# Reshaping a Nanobody Against Methyltransferase-like 26, Swap by Swap

The target is Methyltransferase-like 26 from the *Anopheles gambiae* species complex, possibly only one domain of it, and the binder is a nanobody. Residues in both chains are numbered sequentially from the first one shown.

Target sequence: MNIMRRITNPAGERNKDPILDVLRRVLSKTEPNLRLLEISSGVGLHAAYFAKEFPNITFQPSEYDTTLFGSIDAYRQDVKNVEPPIFIDISKPCTDWQNEANINHTMPTGSIICSI

Starting nanobody sequence: EVQLVESGGGLVQAGDSLRLSCTASGRIPRNYYMAWFRQAPGKEREFVSVINGYGTFTDYADSVRGRFSISADSAKNTVYLQMNSLKPEDTAVYYCAVYRGGYGYGFGEEEGYDHWGQGTQVTVSS

Folding the sequences together gives this model.
């Protein structure tokens, strides 16, 4: 079923603020035109939540399970700086993930994050 | 600039099948959506079907679900709409459009679409 609905994730709700605290320490809020690849975005809760804090960063969600794309799209309806999800198979070499992210958009060197 | 060209429209009889094509002249990111809309005479343009560039997400308006099938050939930058069991109420100009998705608009809302084709006429006689 490929319906655009937000799927709830209680674990993601519990850990979103601790993860955001880390991102505040390691990501620039002022450098323009940054892009961040999120590996295994799940239901899309985190990318949409973090994108509100970092309007200077374009978030690229990804998932192996394409049945989650509708949920990711539903969560990102609230923000301008989250791209539509892409398919990534994390069992493949990291260069394949980077190539998939780059096929659709130009990604600056050093902007790829290979883990959740 | 992306330009979209629809083809495959025509005059058919009720119960017939028809296959529409929409070819893009520019690069469309694979994670963007392509959709079909249609507009019958005197009516507002309405959503028909949507697919992402991976071919892994599809959706349909209730009026066509089970009769129409959307598919994509990303190597050809082409999206297809297979229309089976056509009815006179399917008579319309069919438009192809590109949708980034997300902020502000769902895929059923024409305001969210960045680029549109010129349309192809489908006429279904009884």
């Amino acid at each position: 079923m490929n319906i655009m609905r937000r799927i709830t994730n209680p674990a993601g709700e519990r850990n979103k603020d601790p993860i955001l605290d880390v991102l505040r320490r390691v990501l620039s809020k002022t450098e323009p035109n940054l892009r961040l690849l999120e590996i295994s975005s799940g239901v899309g809760l985190h990318a949409a939540y973090f994108a509100k804090e970092f309007p200077n960063i374009t978030f690229q969600p990804s998932e192996y399970d394409t049945t989650l794309f509708g949920s990711i799209d539903a969560y990102r309806q609230d923000v301008k700086n989250v791209e539509p999800p892409i398919f990534i198979d994390i069992s493949k070499p990291c260069t394949d993930w980077q190539n998939e992210a780059n096929i659709n958009h130009t990604m600056p060197t050093g902007s790829i994050i290979c883990s959740i | 600039e992306v330009q979209l060209v629809e083809s495959g429209g025509g005059l058919v009889q009720a119960g017939d099948s028809l296959r529409l094509s929409c070819t893009a002249s520019g690069r469309i990111p694979r994670n963007y959506y392509m959709a079909w809309f249609r507009q019958a005479p005197g009516k507002e343009r309405e959503f028909v079907s949507v697919i992402n560039g991976y071919g892994t997400f599809t959706d349909y308006a209730d009026s066509v679900r089970g009769r129409f099938s959307i598919s994509a050939d990303s190597a050809k930058n082409t999206v297809y709409l297979q229309m089976n069991s056509l009815k006179p109420e399917d008579t319309a100009v069919y438009y192809c459009a590109v949708y980034r998705g997300g902020y502000g608009y769902g895929f059923g809302e024409e305001e969210g679409y960045d680029h549109w084709g010129q349309g192809t006429q489908v006429t279904v006689s009884s």

Every structure and every verdict on binding below was computed; none was measured in a laboratory.

## Phe57Val, Gly101Met and Gly104Ser

The first variant changed three binder residues: Phe57 in CDR2 became Val, and in CDR3 Gly101 became Met and Gly104 became Ser. Predicted binding was reduced, so the starting design remained the template. There, Phe57 lay against the target's Asn2, the backbone of Gly101 hydrogen-bonded to the target's Arg76, and Gly104 paired backbone to backbone with the target's Gln77. The variant's structure was not predicted confidently enough to say what replaced these contacts. One possible reason is size: Met and Ser both add bulk where glycine had no side chain.

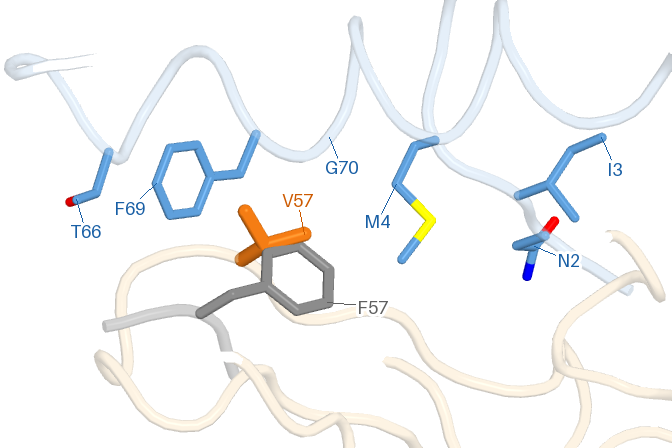
Close-up of Phe57Val, with the old side chain in gray, the new one in orange, and target residues including Asn2, Ile3 and Phe69 in blue. Only one of the repeated predictions is pictured each time, with dashes for its possible hydrogen bonds; the text counts only contacts that most of the models share.

## Asn31Phe, Gly101Glu and Gly102Gln

This variant combined Asn31Phe in CDR1 with Gly101Glu and Gly102Gln, neighbors in CDR3. It too was expected to bind less well than the template, which stayed in place. Asn31 had rested against the target's Pro84 and Ile86, with its side chain hydrogen-bonded to the backbone of Pro84. Gly101 supplied the backbone hydrogen bond to the target's Arg76, while Gly102 made only glancing contact with Asp73, Arg76 and Gln77. No reliable structure showed the new side chains in place. Phe is nonpolar and cannot make the hydrogen bond that Asn31 made, which may be part of the loss.

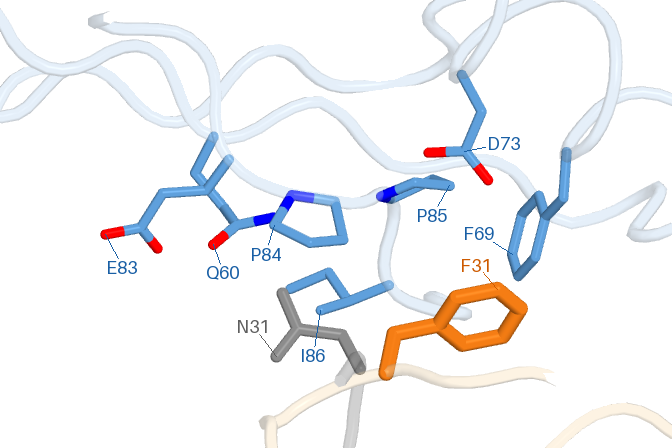
Close-up of Asn31Phe, with the target's Glu83, Pro84, Pro85 and Ile86 among the residues drawn.

## Asn31Thr, Phe57Tyr and Tyr103Arg

One swap was made in each loop: Asn31Thr in CDR1, Phe57Tyr in CDR2 and Tyr103Arg in CDR3. Predicted binding was again reduced, and the template did not change. In the template, Asn31 held Pro84 and Ile86, Phe57 touched Asn2, and Tyr103 lay along the target's Asp78, Val79 and Lys80. The variant's own contacts could not be read with confidence. Thr can still form hydrogen bonds and Tyr keeps an aromatic ring, so the known contacts single out no cause.

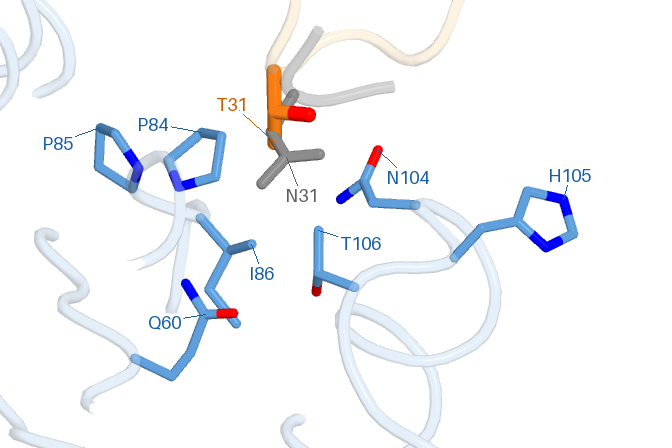
Close-up of Asn31Thr, with the target's Pro84, Pro85, Ile86 and Asn104 among the residues drawn.

## Arg100Ile and Tyr103Met

Both swaps fell in CDR3, where Arg100 became Ile and Tyr103 became Met. The pair was expected to hurt binding, and the starting design was kept. Arg100 was one of its busiest residues. Its side chain formed a salt bridge with the target's Glu83, hydrogen-bonded to the backbone of Val82 and lay against Pro84, while its own backbone hydrogen-bonded to Arg76. The one awkward feature was its positive charge sitting close to that of Arg76. Tyr103 covered Asp78, Val79 and Lys80. The variant gave no dependable structure, but Ile carries no charge and so cannot form the salt bridge to Glu83, a likely part of the cost.

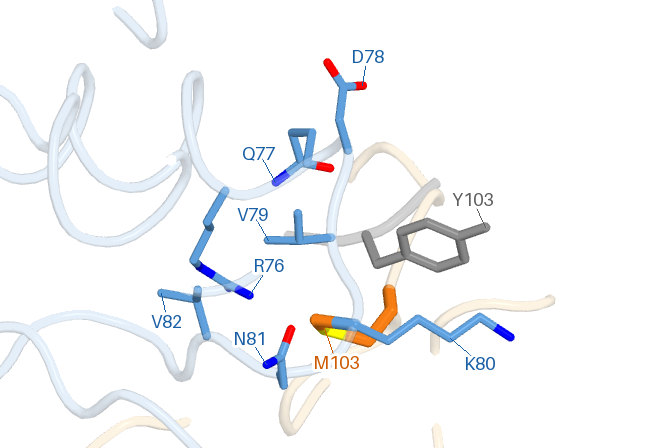
Close-up of Tyr103Met, with the target's Asp78, Val79 and Lys80 among the residues drawn.

## Phe57Leu, Gly101Ser and Glu110Ala

Here Phe57 in CDR2 became Leu, while Gly101Ser and Glu110Ala altered CDR3. Predicted binding improved, and this variant became the new template. Leu57 now lay against the target's Phe69 instead of Asn2. Ser101 kept the backbone hydrogen bond to Arg76, and residue 110 had no steady target contact before or after. Elsewhere, the binder's Asp59 and Phe107 both gained contact with the target's Ile3. Tyr32 let go of Pro84, and Arg100 lost its hydrogen bond to the backbone of Val82 but also moved out of its close approach to Arg76. Nonpolar Leu may suit Phe69 better than Phe suited polar Asn2, though the three swaps were not tested apart.

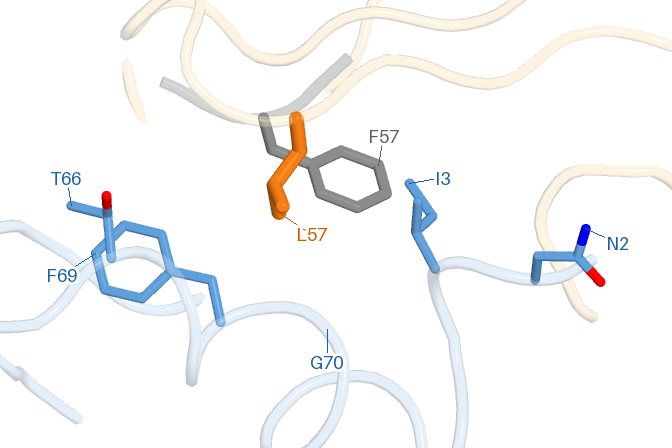
Close-up of Phe57Leu, with the target's Asn2, Ile3, Thr66 and Phe69 among the residues drawn.

## Pro29Leu, Asn31Pro and Thr58Trp

Two swaps in CDR1, Pro29Leu and Asn31Pro, were joined by Thr58Trp in CDR2. Predicted binding was essentially unchanged, and the swaps were not carried forward. Pro29 had touched the target's Asn104, but Leu29 had no steady partner. Pro31 rested against Ile86 and Ile103 without the hydrogen bond Asn31 had made to the backbone of Pro84. Despite its size, Trp58 made only glancing contact with Met1 and Ile3, little more than Thr58 had made with Ile3. Ile28 gained contact with Ile103 and a backbone hydrogen bond to Asn104, and Thr56 hydrogen-bonded to Thr66, but Arg100 lost its salt bridge to Glu83. The gains and losses may simply have offset each other.

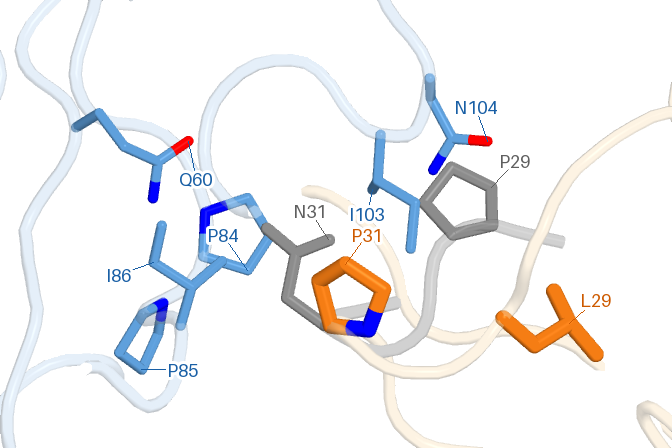
Close-up of Asn31Pro and Pro29Leu, with the target's Pro84, Ile86, Ile103 and Asn104 among the residues drawn.

## Ser101Gly and Tyr103Arg

In CDR3, Ser101 went back to the original Gly, and Tyr103 became Arg. This variant was predicted to bind better than the template and replaced it. Gly101 now only brushed Arg76 and Gln77, without the backbone hydrogen bond Ser101 had made to Arg76. Position 103 gave up its contact with Asp78, Val79 and Lys80 and instead paired backbone to backbone with Gln77. Tyr32 returned to Pro84, Thr56 hydrogen-bonded to Thr66, and Tyr99 settled against Met4. Because Arg103's steady contact runs through its backbone, the improvement may owe more to the loop's new arrangement than to the added charge. The two swaps cannot be separated.

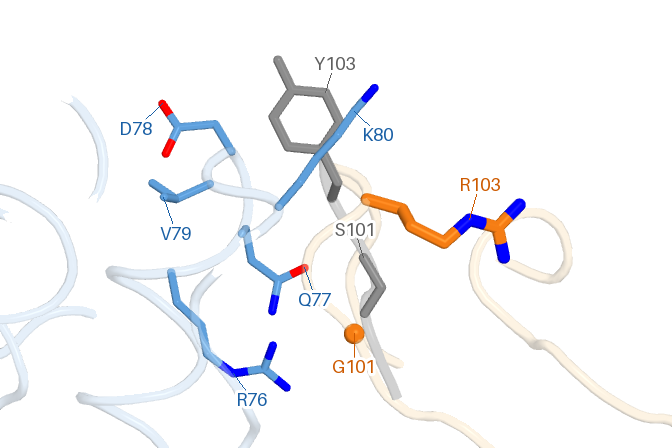
Close-up of Tyr103Arg and Ser101Gly, with the target's Arg76, Gln77, Asp78, Val79 and Lys80 drawn.

## Thr58Ala, Tyr99Phe and Arg103Tyr

Thr58 in CDR2 became Ala, and in CDR3 Tyr99 became Phe while Arg103 returned to Tyr. Predicted binding was reduced, so Arg103 and its companions stayed in the template. Residue 58 brushed Ile3 either way. Tyr99 had both rested against Met4 and hydrogen-bonded to Gln77; Phe99, which lacks the hydroxyl group, kept only the first contact. Tyr103 again covered Asp78, Val79 and Lys80, at the expense of the backbone pairing with Gln77. In CDR1, Asn31 shifted from Ile86 toward Pro85, Tyr32 left Pro84, and Tyr33 picked up Ile3. Tyr54 also lost Ile86. The missing hydrogen bond from position 99 may have contributed.

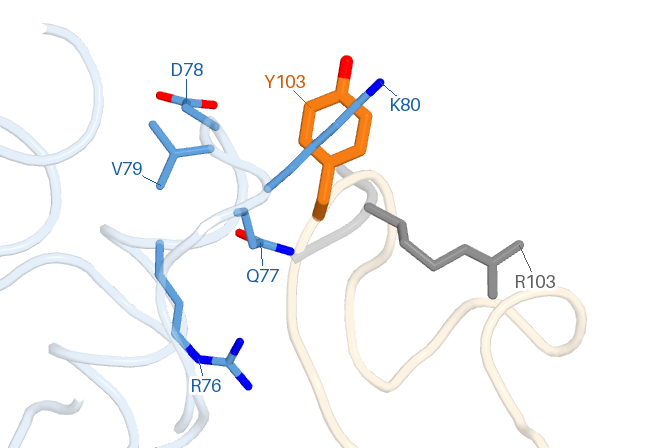
Close-up of Arg103Tyr, with the target's Arg76, Gln77, Asp78, Val79 and Lys80 drawn.

## Leu57His and Tyr99Thr

This variant paired Leu57His in CDR2 with Tyr99Thr in CDR3. Predicted binding fell sharply, and the template stood. His57 stayed against Phe69 and even added a side-chain hydrogen bond to the backbone of the target's Gly70. Thr99, by contrast, had no steady contact, so both the packing against Met4 and the hydrogen bond to Gln77 disappeared. Thr56 lost its hydrogen bond to Thr66, and a backbone hydrogen bond to Gln77 passed from Gly102 to Tyr105. Thr is small and has no ring, which probably explains why Met4 was left uncovered.

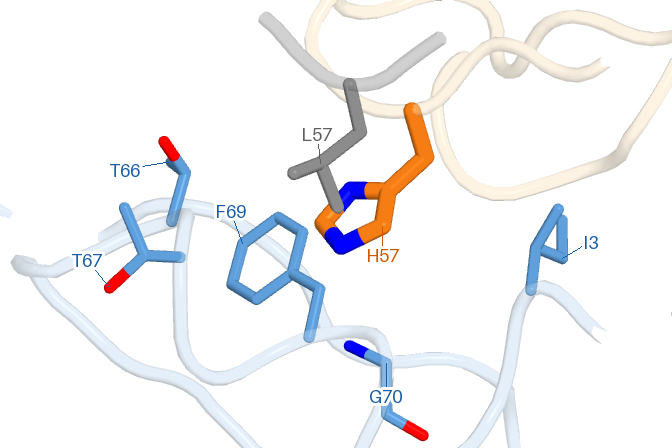
Close-up of Leu57His, with the target's Ile3, Thr66, Phe69 and Gly70 among the residues drawn.

## Tyr54Val and Gly101Ala

Tyr54 in CDR2 became Val, and Gly101 in CDR3 became Ala. The combination was expected to hurt binding badly and was dropped. Tyr54 had been a central contact: it lay against the target's Phe69, Ile86 and Phe87, and its side chain hydrogen-bonded to Glu100 and to the backbone of Phe87. Gly101 only brushed Arg76 and Gln77. The variant's contacts could not be established, but Val has neither a ring nor a hydroxyl group, so it could not have reproduced Tyr54's role.

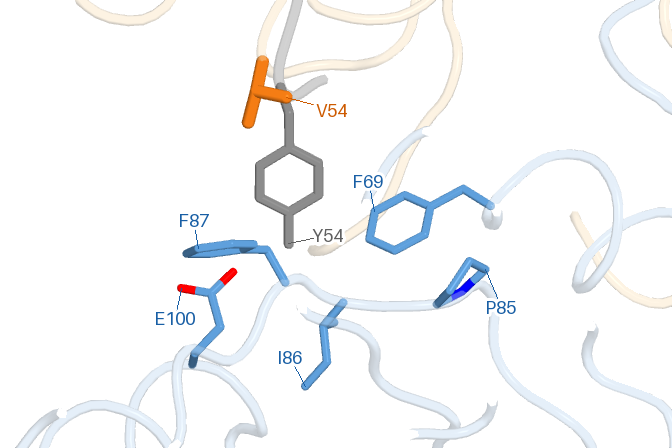
Close-up of Tyr54Val, with the variant laid onto the earlier design's pose and the target's Phe69, Ile86, Phe87 and Glu100 among the residues drawn.

## Leu57Pro and Arg100Leu

Leu57 in CDR2 became Pro, and Arg100 in CDR3 became Leu. Predicted binding was strongly reduced, leaving the template as it was. Leu57 had lain against Phe69. Arg100 held its salt bridge to Glu83, its hydrogen bond to the backbone of Val82 and its contact with Pro84, and its backbone bonded to Arg76. The structure was too uncertain to show what survived. Leu has no charge to offer Glu83, which is a plausible part of the loss.

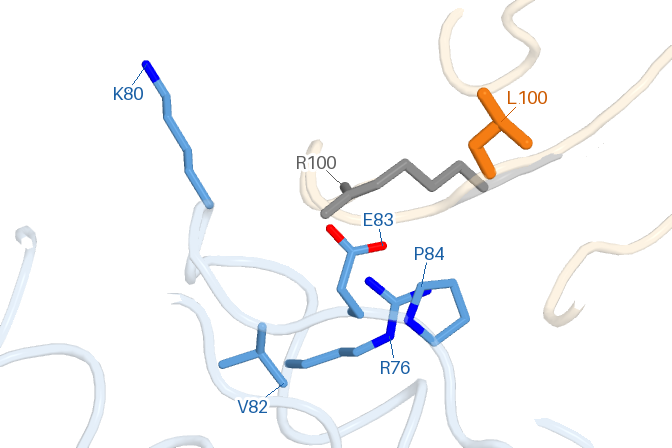
Close-up of Arg100Leu, with the variant laid onto the earlier design's pose and the target's Arg76, Val82, Glu83 and Pro84 among the residues drawn.

## Leu57Arg and Arg100Lys

The same two positions changed again, this time to Arg57 and Lys100. Predicted binding was reduced, though less severely than with Pro57 and Leu100, and the template was retained. Lys100 preserved the salt bridge to Glu83, the contact with Pro84 and the backbone hydrogen bond to Arg76, but not the side-chain hydrogen bond to the backbone of Val82. Arg57 left Phe69 for Ile3. Thr56 lost its hydrogen bond to Thr66, and Arg103 lost its pairing with Gln77. A charged side chain is a poor substitute for nonpolar Leu beside Phe69, which may account for some of the drop.

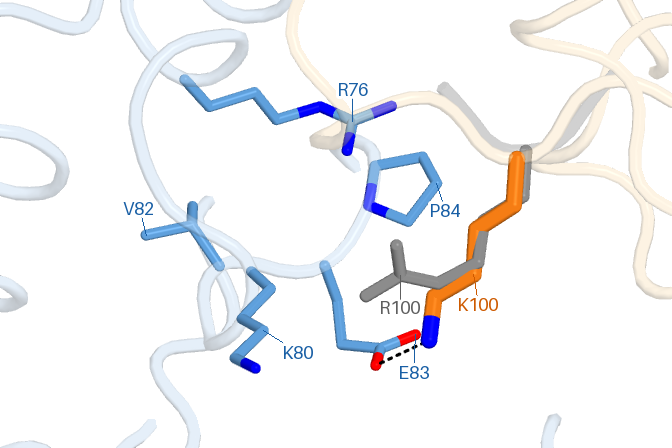
Close-up of Arg100Lys, with the target's Arg76, Lys80, Val82, Glu83 and Pro84 drawn.

## Met34Arg and Leu57Val

Met34 in CDR1 became Arg, and Leu57 in CDR2 became Val. Predicted binding improved, and this variant became the template. Residue 34 had no steady target contact before or after, while Val57 kept its place against Phe69. Tyr32 gained a hydrogen bond to Glu83, Tyr54 gained contact with Glu100, and Arg100's side chain hydrogen-bonded to the backbone of Lys80. In exchange, Thr56 lost its hydrogen bond to Thr66 and Gly102 lost its backbone hydrogen bond to Gln77. Val is smaller than Leu but equally nonpolar, consistent with its staying on Phe69. The contacts do not show what Arg34 contributed.

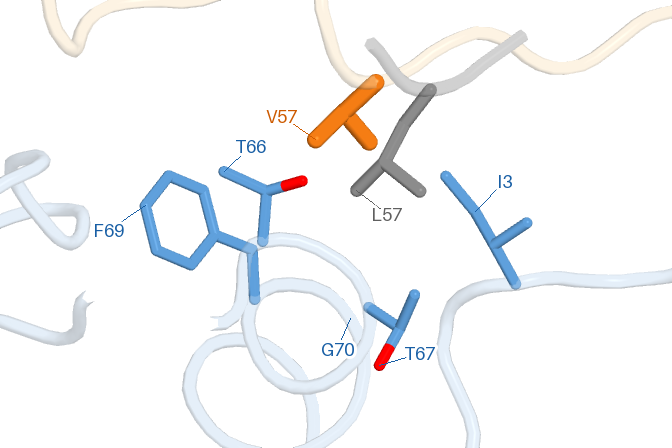
Close-up of Leu57Val, with the target's Ile3, Thr66, Phe69 and Gly70 among the residues drawn.

## Pro29Arg, Asn31Lys and Arg100Tyr

Two positive charges entered CDR1 through Pro29Arg and Asn31Lys, while Arg100Tyr removed one from CDR3. Predicted binding dropped steeply, and the template was unchanged. Arg29 hydrogen-bonded to the backbone of Glu100. Lys31 formed a salt bridge with Glu83 and a hydrogen bond with Gln60, but it sat near the like charge of the target's Arg35. Tyr100 merely grazed Pro84. The whole binder shifted, and Tyr32's hydrogen bond to Glu83, Tyr54's contact with Glu100 and Tyr99's contact with Met4 were all lost. Neutral Tyr cannot form Arg100's salt bridge, and the one from Lys31 apparently did not compensate.

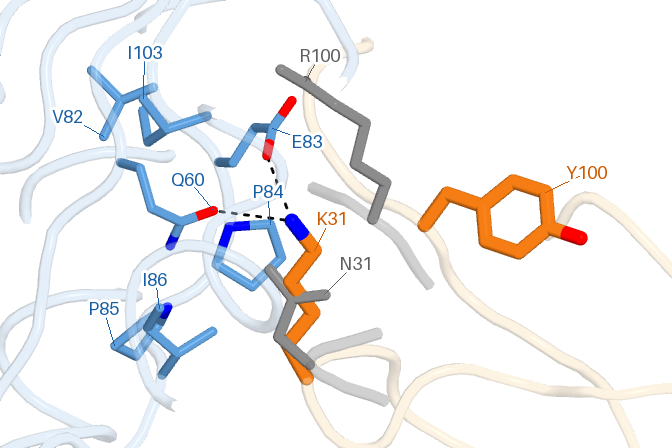
Close-up of Asn31Lys and Arg100Tyr, with the target's Gln60, Glu83, Pro84 and Ile86 among the residues drawn.

## Arg27Gln, Tyr32His and Asp59Gln

Arg27Gln and Tyr32His changed CDR1, and Asp59Gln changed CDR2. The trio was predicted to bind far less well than the template, which was kept. Arg27 had only brushed Ile103, and Gln27 had no steady contact. Tyr32 had hydrogen-bonded to Glu83 and rested against Pro84; His32 just grazed Pro84. Gln59 stayed against Ile3 but lost Asp59's side-chain hydrogen bond to that residue's backbone. Tyr54 and Thr56 gained contacts with Thr66, while Val57 lost Phe69, Arg100 lost the backbone of Lys80, and Arg103 lost Gln77. His has a smaller ring than Tyr, which may have weakened the hold on Pro84.

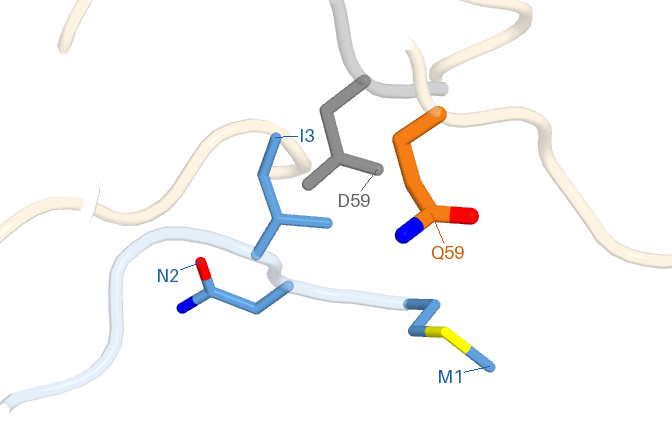
Close-up of Asp59Gln, with the target's Met1, Asn2 and Ile3 drawn.

## Asn31Ser, Tyr33Trp and Arg100Phe

Asn31Ser and Tyr33Trp altered CDR1, and Arg100Phe altered CDR3. Predicted binding was greatly reduced, and the template remained. All three residues had been well engaged: Asn31 with Pro84 and Ile86, Tyr33 with Asp73 through packing and a hydrogen bond, and Arg100 with Glu83, Pro84 and the backbone of Lys80. No trustworthy structure showed the replacements. Phe is uncharged, so the salt bridge to Glu83 could not have survived, a probable contributor.

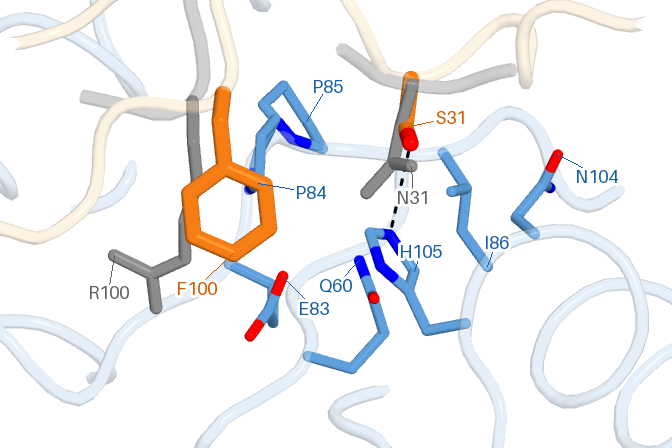
Close-up of Arg100Phe and Asn31Ser, with the target's Gln60, Glu83, Pro84 and Ile86 among the residues drawn.

## Tyr33Phe and Gly104Arg

Tyr33 in CDR1 became Phe, and Gly104 in CDR3 became Arg. Predicted binding was again far below that of the template, which was not replaced. Tyr33 had rested against Asp73 and hydrogen-bonded to it, while Gly104 paired backbone to backbone with Gln77. The new contacts could not be determined. Phe keeps the ring but lacks the hydroxyl group, so the hydrogen bond to Asp73 would be lost; how much the bulky Arg104 added is unknown.

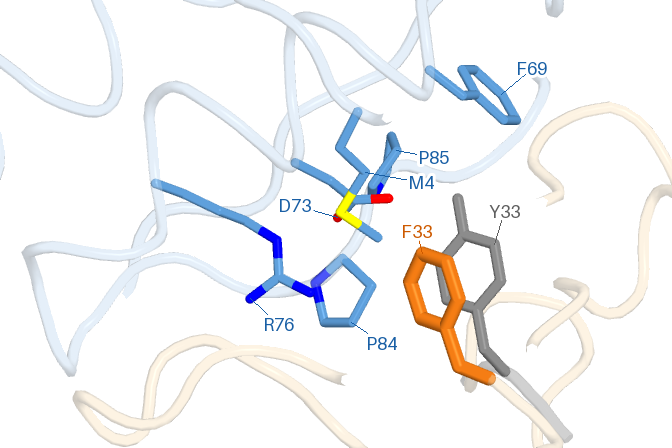
Close-up of Tyr33Phe, with the target's Met4, Asp73, Arg76 and Pro84 among the residues drawn.

## The best design overall

The best design was the variant that introduced Met34Arg and Leu57Val. Relative to the start, it carries Met34Arg, Phe57Val, Tyr103Arg and Glu110Ala, and its predicted binding is greatly improved.

Final nanobody sequence: EVQLVESGGGLVQAGDSLRLSCTASGRIPRNYYRAWFRQAPGKEREFVSVINGYGTVTDYADSVRGRFSISADSAKNTVYLQMNSLKPEDTAVYYCAVYRGGRGYGFGEAEGYDHWGQGTQVTVSS

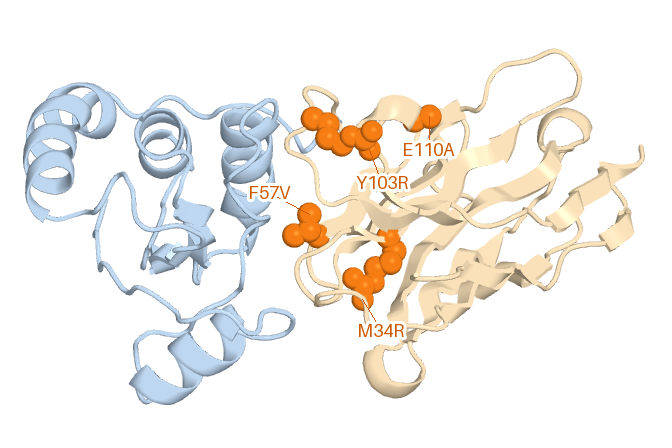
The whole final complex, with the target in pale blue, the binder in pale orange, and the side chains that differ from the start as orange spheres.

## What this target wants from a binder

The predictions favor a positive charge at binder position 100, facing the target's Glu83. Ile, Leu, Tyr and Phe there all came with losses, and even Lys, which kept the salt bridge, fell short of Arg. Each was tested alongside other swaps, so the pattern is suggestive, not proven.

Around the target's Pro84, Ile86 and Asp73, they favor polar side chains that can also pack. Asn31 outdid Phe, Thr, Lys and Ser in the combinations tried, though Pro held level in one. Tyr at positions 32, 33 and 54 joins a ring to a hydroxyl group, and every variant that replaced one of them was predicted to be much worse. Tyr99, beside Met4, follows the same trend.

Next to Phe69, position 57 seems to want a modest nonpolar side chain. Leu and Val both appeared in improved variants, while His, Arg and Pro appeared only in weaker ones. Val also featured in one weaker variant, together with bulkier residues in place of two glycines. Nearby, Asp59 is worth keeping for its hold on the backbone of Ile3.

Along Arg76 and Gln77, the binder works largely through its CDR3 backbone. Small residues are the safer choice at position 101, where Gly and Ser were both tolerated, although Ala appeared in a much weaker pair. Gly104 is best left alone. Arg103 belongs to the best design but also appeared in a weaker variant, so its value seems to depend on its surroundings. Positions 34 and 110 have no steady target contact, and their contribution remains unresolved.

The things to avoid, then, are losing the charge at position 100, stripping hydroxyl groups from the tyrosines, placing charge beside Phe69, and adding bulk to the CDR3 glycines.